# Reading a Minibinder Interface, One Mutation at a Time

## The starting design and how it sits

The target is the ferredoxin subunit of a bifunctional 3-phenylpropionate/cinnamic acid dioxygenase from Chthonomonadetes, possibly one domain of it. Ferredoxin subunits of such enzymes pass electrons along to the oxygenase.

Target sequence: MRKRYHEVARVGDVPPGTGIPIALPGDPECVLYCTEAGEHFASTALCPHQNERLDRGRLEGCEVVCRRHHLRFDLRTGDCTNAGGYWLRTLDVKVEGGSILVGVWEDD

The binder is a 63-residue minibinder built from four helices.

Starting binder sequence: QSFFKMFREYLKNQKRIEKLPKIIEEMGFTKEEKRLIIKIMNAPHVEIDELMEELEKLIEKNQ

In silico complex, binder last:
Amino acid sequence: MRKRYHEVARVGDVPPGTGIPIALPGDPECVLYCTEAGEHFASTALCPHQNERLDRGRLEGCEVVCRRHHLRFDLRTGDCTNAGGYWLRTLDVKVEGGSILVGVWEDD
Amino acid sequence: QSFFKMFREYLKNQKRIEKLPKIIEEMGFTKEEKRLIIKIMNAPHVEIDELMEELEKLIEKNQ
Repeated sequence: MRKRYHEVARVGDVPPGTGIPIALPGDPECVLYCTEAGEHFASTALCPHQNERLDRGRLEGCEVVCRRHHLRFDLRTGDCTNAGGYWLRTLDVKVEGGSILVGVWEDD
Repeated sequence: QSFFKMFREYLKNQKRIEKLPKIIEEMGFTKEEKRLIIKIMNAPHVEIDELMEELEKLIEKNQ
């Protein structure tokens, strides 16, 4: 099995400090984030607490804040930083030549 | 116990067991089992418990 990268956006498509919904093979509901510092991250779209959409939340540094109950998730690790028992699935992101790519596991 | 525990820890943070994808390749899973493992590796967290149960049943059936 291998990780294959798929272009999901171009640099500049995600306003800094926001997240936008994206679709991937195997998971049609994900979010691509751009921090105020210009770093890109990706996660599955739903907050694990009550399935609120994370693209509608706030982005503070490298943490996304769910708008419903304000759970905070570190986008580098998926850890919930202000409550126990929750975690967020993150995806690998890289930027190459103006393309924003997200990694998906596939069978060779 | 040990494979599924490692797999869940990997899904939470891939850096904890970075070589788990290689271990999976070496363990000799059937084609059907490997497809389900890959589906789990790409799944949102809400689906993981159900998919893991499916994988457990499939492995037991194939023994």

Every structure and every outcome here comes from computation, not from an experiment, and any of them may be mistaken.

In the starting model, helix 1 lays L11 and K12 against the target's W87. Helix 2 sets P21 on the target's W105 and I24 on its M1, while the side chain of E25 hydrogen-bonds to the backbone of M1. Helix 3 is the busiest stretch. K34 forms a salt bridge with the target's D107, I38 reaches M1, W105, E106 and D107, and M41 covers M1 and W105. The side chain of N42 hydrogen-bonds to the backbone of W105, and the backbones of M41 and A43 hydrogen-bond to the target's R89. Beyond that, P44 sits on the target's T44, and in helix 4 H45 touches P48 and W87 while I48 also rests on W87.

Each candidate below is compared with the reference, the best design so far. The reference changes only when a candidate is predicted to beat it.

## Helices 1 and 3 against W87, W105 and D107

Where does the candidate with L11→R in helix 1 and K34→M and N42→Q in helix 3 land relative to the reference?

Prediction: Far below it, so the reference stays. In the reference, L11 rests on the target's W87, K34 pairs with D107, and N42 holds the backbone of W105. The candidate has no reliable modelled pose, so its new contacts can't be read. A likely factor is charge: methionine cannot form K34's salt bridge. Three mutations arrive together, though, and none can be singled out.

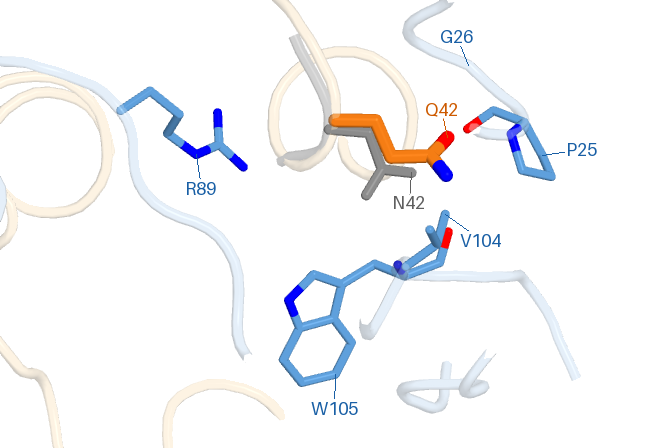
Close-up of N42→Q laid onto the earlier design's pose, old side chain gray, new one orange, and target residues blue, including R89, V104 and W105. Throughout, dashed lines are the polar contacts of just the one model drawn; the discussion ignores those that don't recur across predictions.

Is the binder a worse one after I38→Y, in the middle of helix 3, than the reference is?

Prediction: Yes, it is expected to bind worse, and the reference stays. I38 touches the target's M1, W105, E106 and D107; Y38 keeps only M1 and D107. Nearby, I24 loses its contact with M1 and E25 its hydrogen bond to the M1 backbone. Q14 gains contacts with the target's T90, L91 and D92, which evidently don't compensate. The probable reason is size: tyrosine is bulkier than isoleucine and may disturb its neighbors.

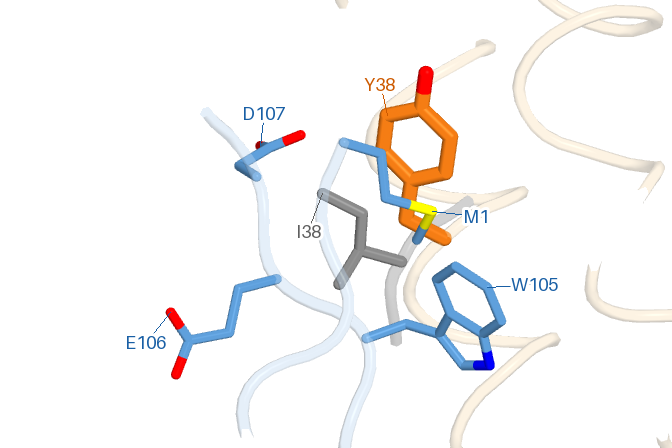
Close-up of I38→Y, with the target's M1, W105, E106 and D107.

## Helix 2 and the loop before it

Is the candidate with E26→K, in helix 2, a stronger binder than the reference?

Prediction: Yes, stronger, and it becomes the new reference. Neither E26 nor K26 holds a steady contact with the target, so the gain has no direct explanation at this position. The model does shift elsewhere: Q14 now hydrogen-bonds to the target's T90, including its backbone, and E18 forms a salt bridge with K3. Why a distant charge reversal would bring this about, the contacts do not say.

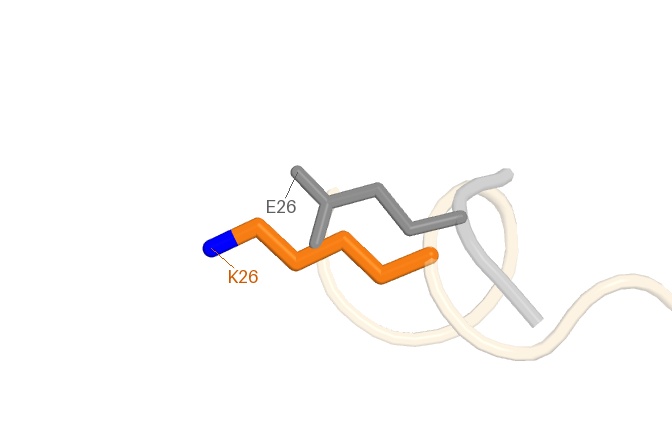
Close-up of E26→K; no target residue is close enough to be drawn.

Where does the candidate with N13→K, in the loop between helices 1 and 2, land relative to the reference?

Prediction: Far below it; the reference is unchanged. Residue 13 has no steady target contact before or after. What disappears is the work of E18: its salt bridge with the target's K3 and its packing on W105, along with an unfavorable closeness to D92. A positive charge might be expected to suit the nearby acid D92, so simple charge matching does not account for this result.

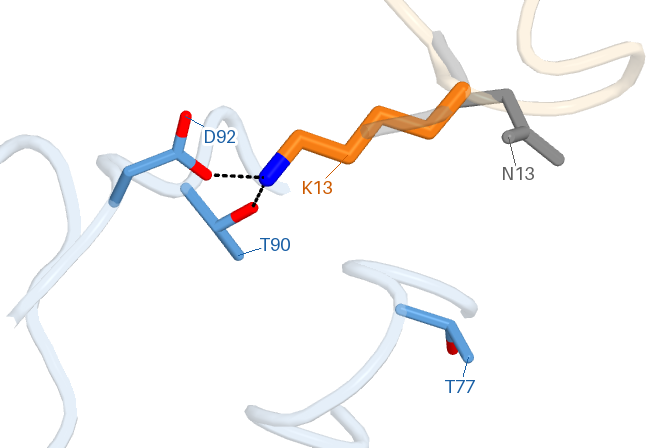
Close-up of N13→K, with the target's T77, T90 and D92.

## N42 and the residues around it

Is the binder a worse one after K12→T in helix 1, P21→A in helix 2 and N42→Y in helix 3 than the reference is?

Prediction: Yes, much worse, and the reference holds. There, K12 lies on the target's W87, P21 on M1 and W105, and N42 bonds to the W105 backbone. The candidate's pose is too uncertain to show what replaces them. Threonine and alanine are both smaller than the residues they replace, so lost contact area is a fair guess, but the three mutations cannot be separated.

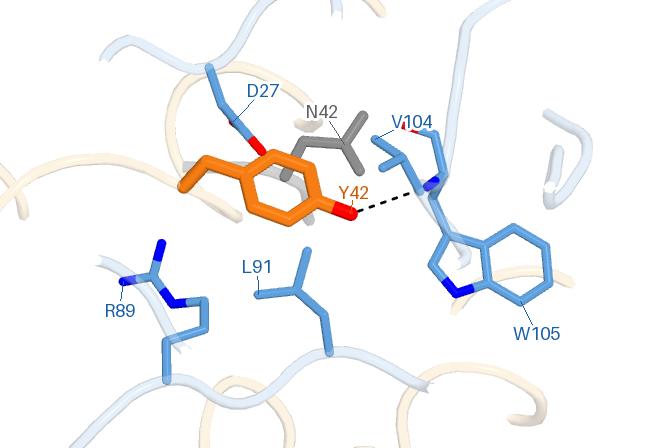
Close-up of N42→Y, with target residues including R89, L91, V104 and W105.

Is the N42→L candidate a stronger binder than the reference?

Prediction: No, far weaker, so nothing is carried forward. This time the mutation stands alone, which makes it informative. N42 both packs on the target's W105 and hydrogen-bonds to its backbone through the side chain. Leucine is similar in size but has no polar group, so it cannot make that bond. This is the likely cause, although the model settles on no dependable pose that would confirm it.

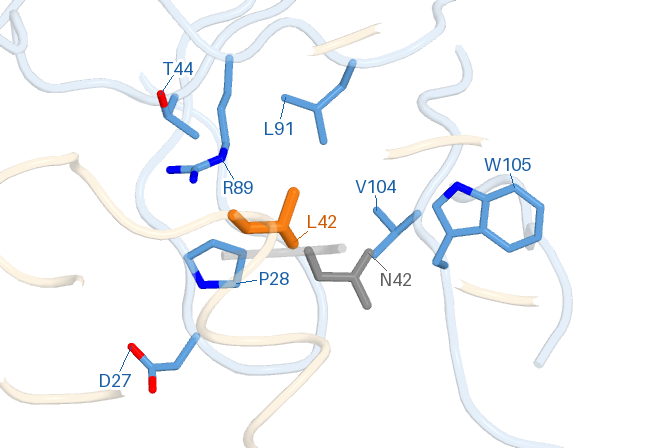
Close-up of N42→L, with target residues including T44, R89, V104 and W105.

Where does the candidate with M41→E and N42→T in helix 3 and I48→V in helix 4 land relative to the reference?

Prediction: Far below it, and the reference remains. M41 covers the target's M1 and W105, N42 bonds to the W105 backbone, and I48 rests on W87. None of these can be traced in the candidate, whose placement is unreliable. Glutamate puts a charge where a greasy side chain met a methionine and a tryptophan, a plausible penalty, but the shares of the three mutations stay unknown.

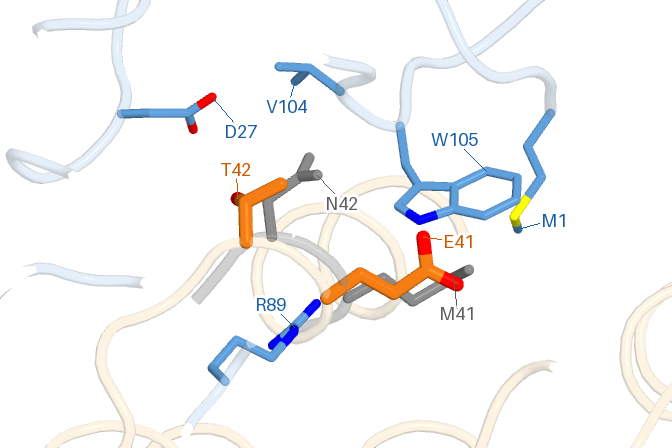
Close-up of M41→E and N42→T laid onto the earlier design's pose, with target residues including M1, R89, V104 and W105.

## Between helix 4 and helix 3

Is the binder a worse one after V46→I, near the start of helix 4, than the reference is?

Prediction: No, it is expected to bind about the same, and the reference is kept. V46 only grazes the target's N51; I46 grazes N51 and the target's L46. Both side chains are greasy and differ little in size, so a small effect is unsurprising at such a lightly used position.

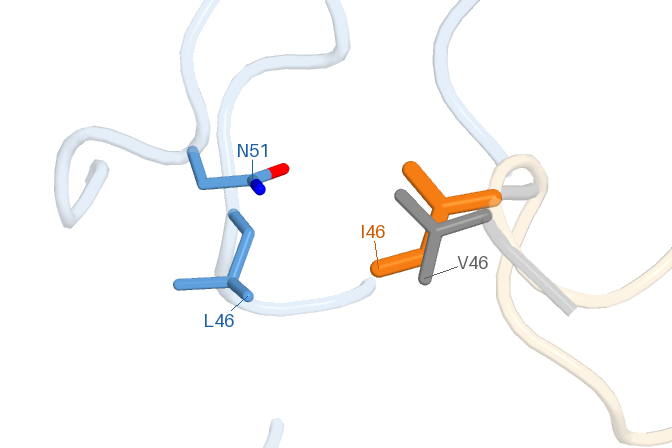
Close-up of V46→I, with the target's L46 and N51.

Is the candidate with K12→E in helix 1 and I37→V and N42→A in helix 3 a stronger binder than the reference?

Prediction: No, far weaker; the reference stands. K12 lies on the target's W87, I37 brushes M1, and N42 holds the W105 backbone. No trustworthy pose emerges for the candidate. Alanine's side chain cannot hydrogen-bond, so that link to W105 must go, a probable contributor. The reversed charge at residue 12 may matter too, and this candidate cannot tell them apart.

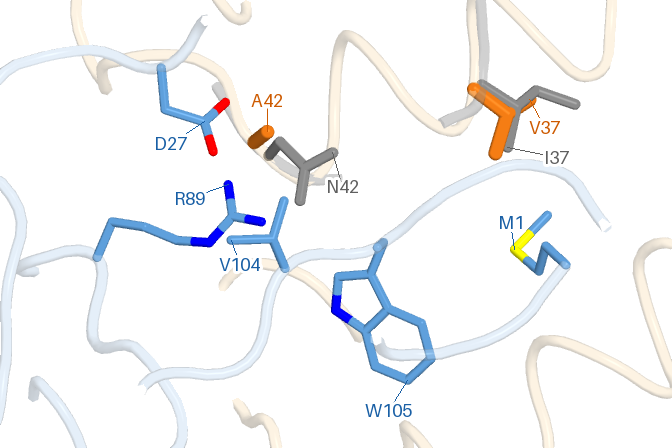
Close-up of I37→V and N42→A laid onto the earlier design's pose, with target residues including M1, R89, V104 and W105.

Where does the R35→K candidate, changed in helix 3, land relative to the reference?

Prediction: On par with it, so the reference does not move. Neither R35 nor K35 has a steady contact with the target, and the positive charge is preserved, which probably explains the small effect. One hydrogen bond from Q14 to the target's T90 drops out of the model, with no visible cost.

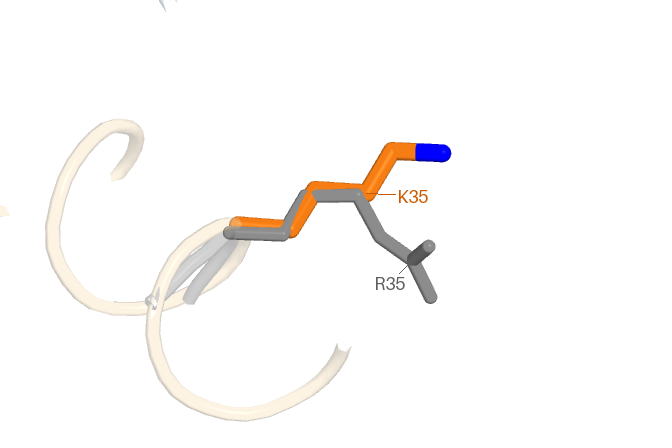
Close-up of R35→K; no target residue is close enough to be drawn.

## Helix 1, its loop and the start of helix 4

Is the binder a worse one after Y10→W in helix 1, Q14→E in the following loop and H45→S at the start of helix 4 than the reference is?

Prediction: No, it is expected to bind better, and it becomes the new reference. H45 packs on the target's P48 and W87; S45 gives up P48, stays on W87, and adds a side-chain hydrogen bond to the W87 backbone. That bond is a reasonable source of the gain. E14, by contrast, loses Q14's hydrogen bonds to T90 and sits near the like-charged D92, while W10 makes no steady contact. The credit still belongs to the set.

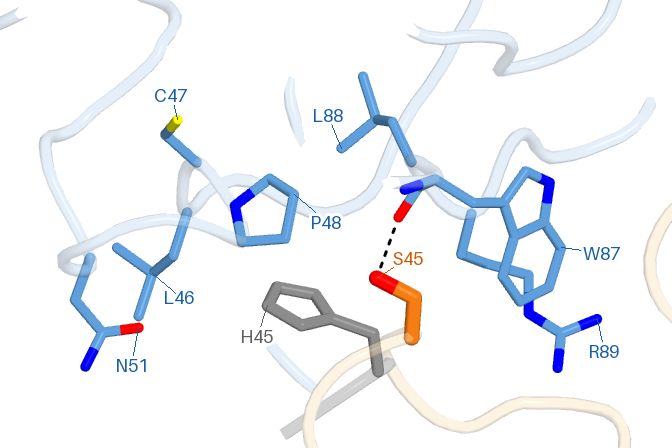
Close-up of H45→S, with target residues including P48, W87, L88 and R89.

Is the V46→I candidate, now built on the new reference, a stronger binder than that reference?

Prediction: No, equivalent, and the reference is kept. Here V46 packs on the target's P48, whereas I46 touches P48 and N51 only lightly. Trading one greasy side chain for a slightly larger one again seems to change little.

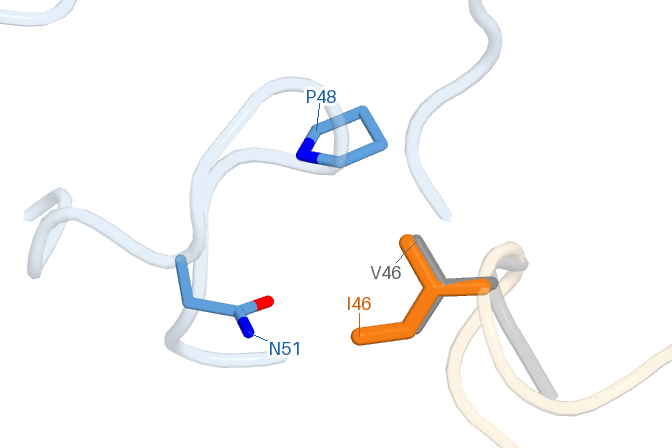
Close-up of V46→I, with the target's P48 and N51.

Where does the candidate with E14→N in the loop after helix 1, K34→Y in helix 3 and P44→Q in the loop before helix 4 land relative to the reference?

Prediction: Far below it, leaving the reference in place. Oddly, several contacts improve. Y34 packs on the target's M1 and D107 and hydrogen-bonds to the M1 backbone, Q44 adds the target's L46 to P28 and T44, and W10 reaches W105. Against that, E18 loses its salt bridge with K3 and I17 its contact with W105. The lost charge pairing may contribute, but the contacts do not explain so large a drop.

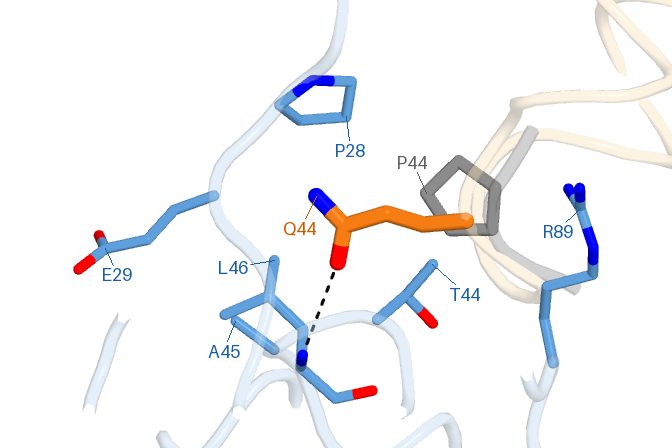
Close-up of P44→Q, with target residues including P28, T44, L46 and R89.

Is the binder a worse one after K19→S, in helix 2, than the reference is?

Prediction: No, it is expected to bind better, and it becomes the new reference. Residue 19 has no steady target contact with either side chain, so the benefit is indirect. In the new model E14 forms a salt bridge with the target's K3 and a hydrogen bond to W105, and W10 packs on W105. E18 gives up its own salt bridge with K3 but also its closeness to D92, and I17 leaves W105. The acid meeting K3 has changed, and this rearrangement may underlie the gain.

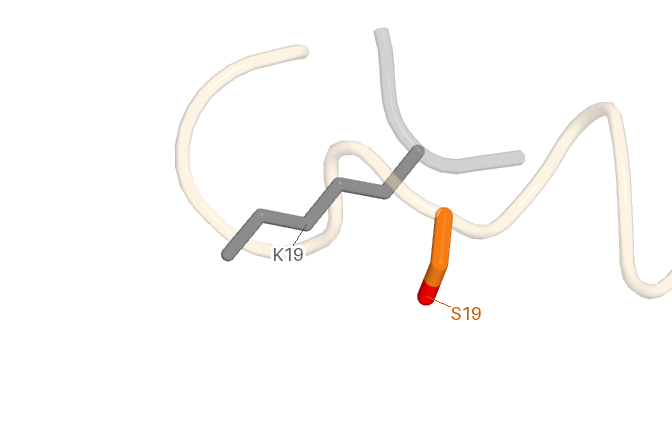
Close-up of K19→S; no target residue is close enough to be drawn.

## Helices 3 and 1 against M1 and W105

Is the candidate with E14→Q in the loop after helix 1, M41→Y in helix 3 and V46→M in helix 4 a stronger binder than the reference?

Prediction: No, far weaker, and the reference stays. E14's salt bridge with the target's K3 and its contacts with W105 vanish, and Q14 merely grazes T90. Y41 keeps its backbone hydrogen bond to R89 and its packing on W105 but loses M1. K34 also loses its salt bridge with D107. Glutamine is uncharged, so it cannot pair with K3, a likely part of the loss, though the mutations remain entangled.

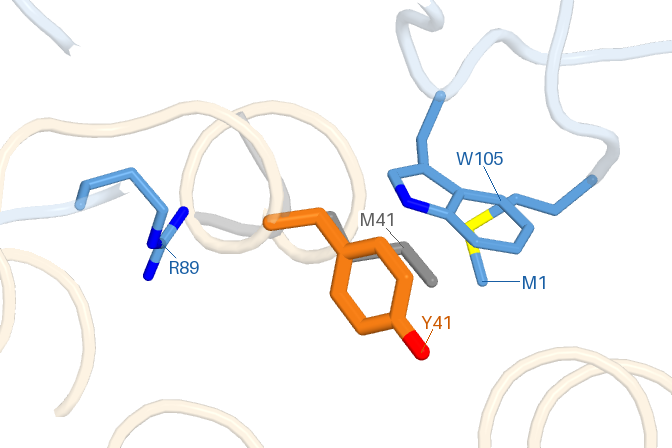
Close-up of M41→Y, with the target's M1, R89 and W105.

Where does the I38→Y candidate, now built on the current reference, land relative to it?

Prediction: Far below it; the reference is unchanged. Y38 looks well connected, packing on the target's M1, W105, E106 and D107 and hydrogen-bonding to D107. Yet K34 loses both its packing on M1 and its salt bridge with D107. Tyrosine's bulk probably disturbs the neighboring contacts, and its own hydrogen bond does not make up for a lost charge pair.

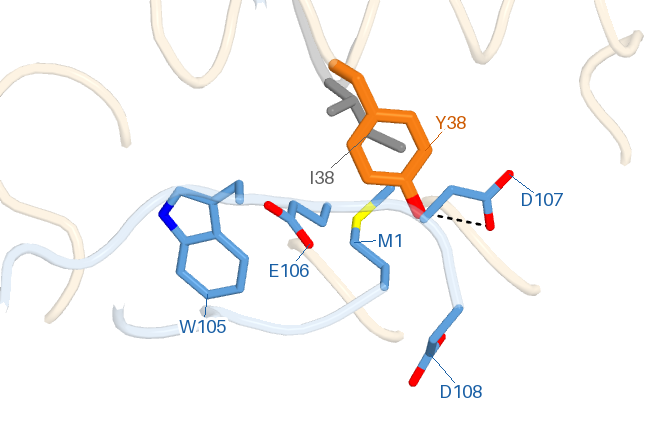
Close-up of I38→Y, with target residues including M1, W105, E106 and D107.

Is the binder a worse one after W10→F, in helix 1, than the reference is?

Prediction: Yes, it is expected to bind worse, so the reference is retained. Both side chains pack on the target's W105. K12 even gains a salt bridge with D79, and E25 moves away from the like-charged D107, so the listed contacts do not explain the decline. Phenylalanine's smaller aromatic surface is a possible reason.

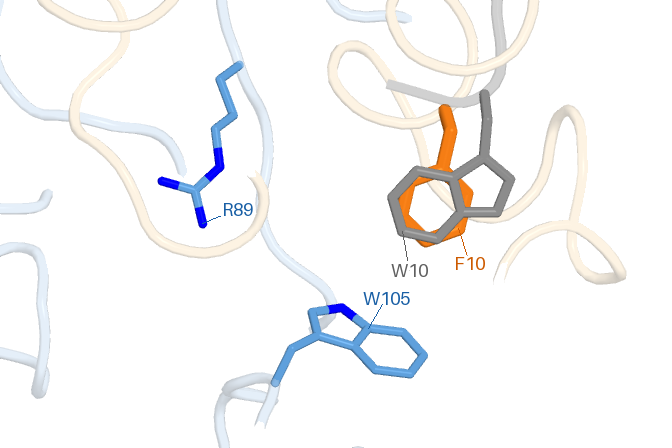
Close-up of W10→F, with the target's R89 and W105.

## The best design and what this target wants

The best design is the reference set by K19→S. It carries Y10→W, Q14→E, K19→S, E26→K and H45→S, and it is predicted to bind far better than the start, with a confidently modelled interface.

Final binder sequence: QSFFKMFREWLKNEKRIESLPKIIEKMGFTKEEKRLIIKIMNAPSVEIDELMEELEKLIEKNQ

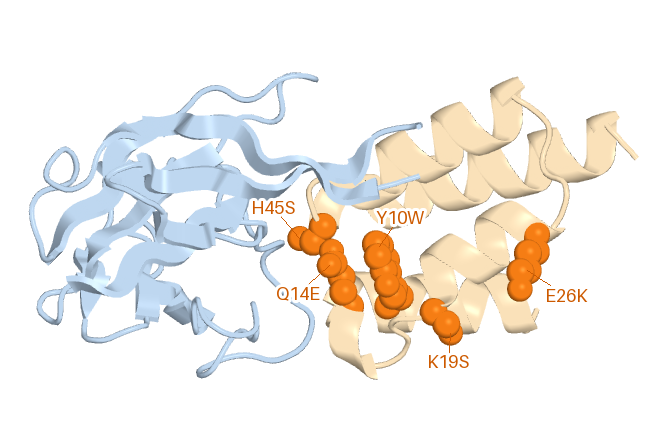
The whole final complex, target pale blue and binder pale orange, with the side chains that differ from the start as orange spheres.

The predictions favor a binder that covers the target's M1, W105 and W87 and answers the charges of K3 and D107.

The clearest position is N42, whose side chain packs on W105 and bonds to its backbone. Leucine alone is predicted to be very costly there, and every candidate with glutamine, tyrosine, threonine or alanine also falls far behind, though always with other mutations alongside. Position 38 favors a compact greasy residue: isoleucine is preferred to tyrosine in both backgrounds tried. Position 10 favors tryptophan over phenylalanine against W105, while the original change from tyrosine was never tested alone.

Other advice is more tentative, because the mutations came in groups. It seems sensible to keep a greasy side chain at M41 over M1 and W105, a lysine at K34 facing D107, an acid at E14 facing K3, and serine at S45 beside W87. K12 on W87 and P21 on M1 and W105 also look worth keeping.

Residues away from the contact surface matter as well. E26→K and K19→S are each predicted to help without touching the target, and N13→K to hurt badly, so such positions deserve testing rather than assumptions. V46→I and R35→K make little difference. What the predictions caution against is giving up the polar side chain at N42, placing tyrosine at I38, and judging a mutation by its own new contacts while its neighbors lose theirs.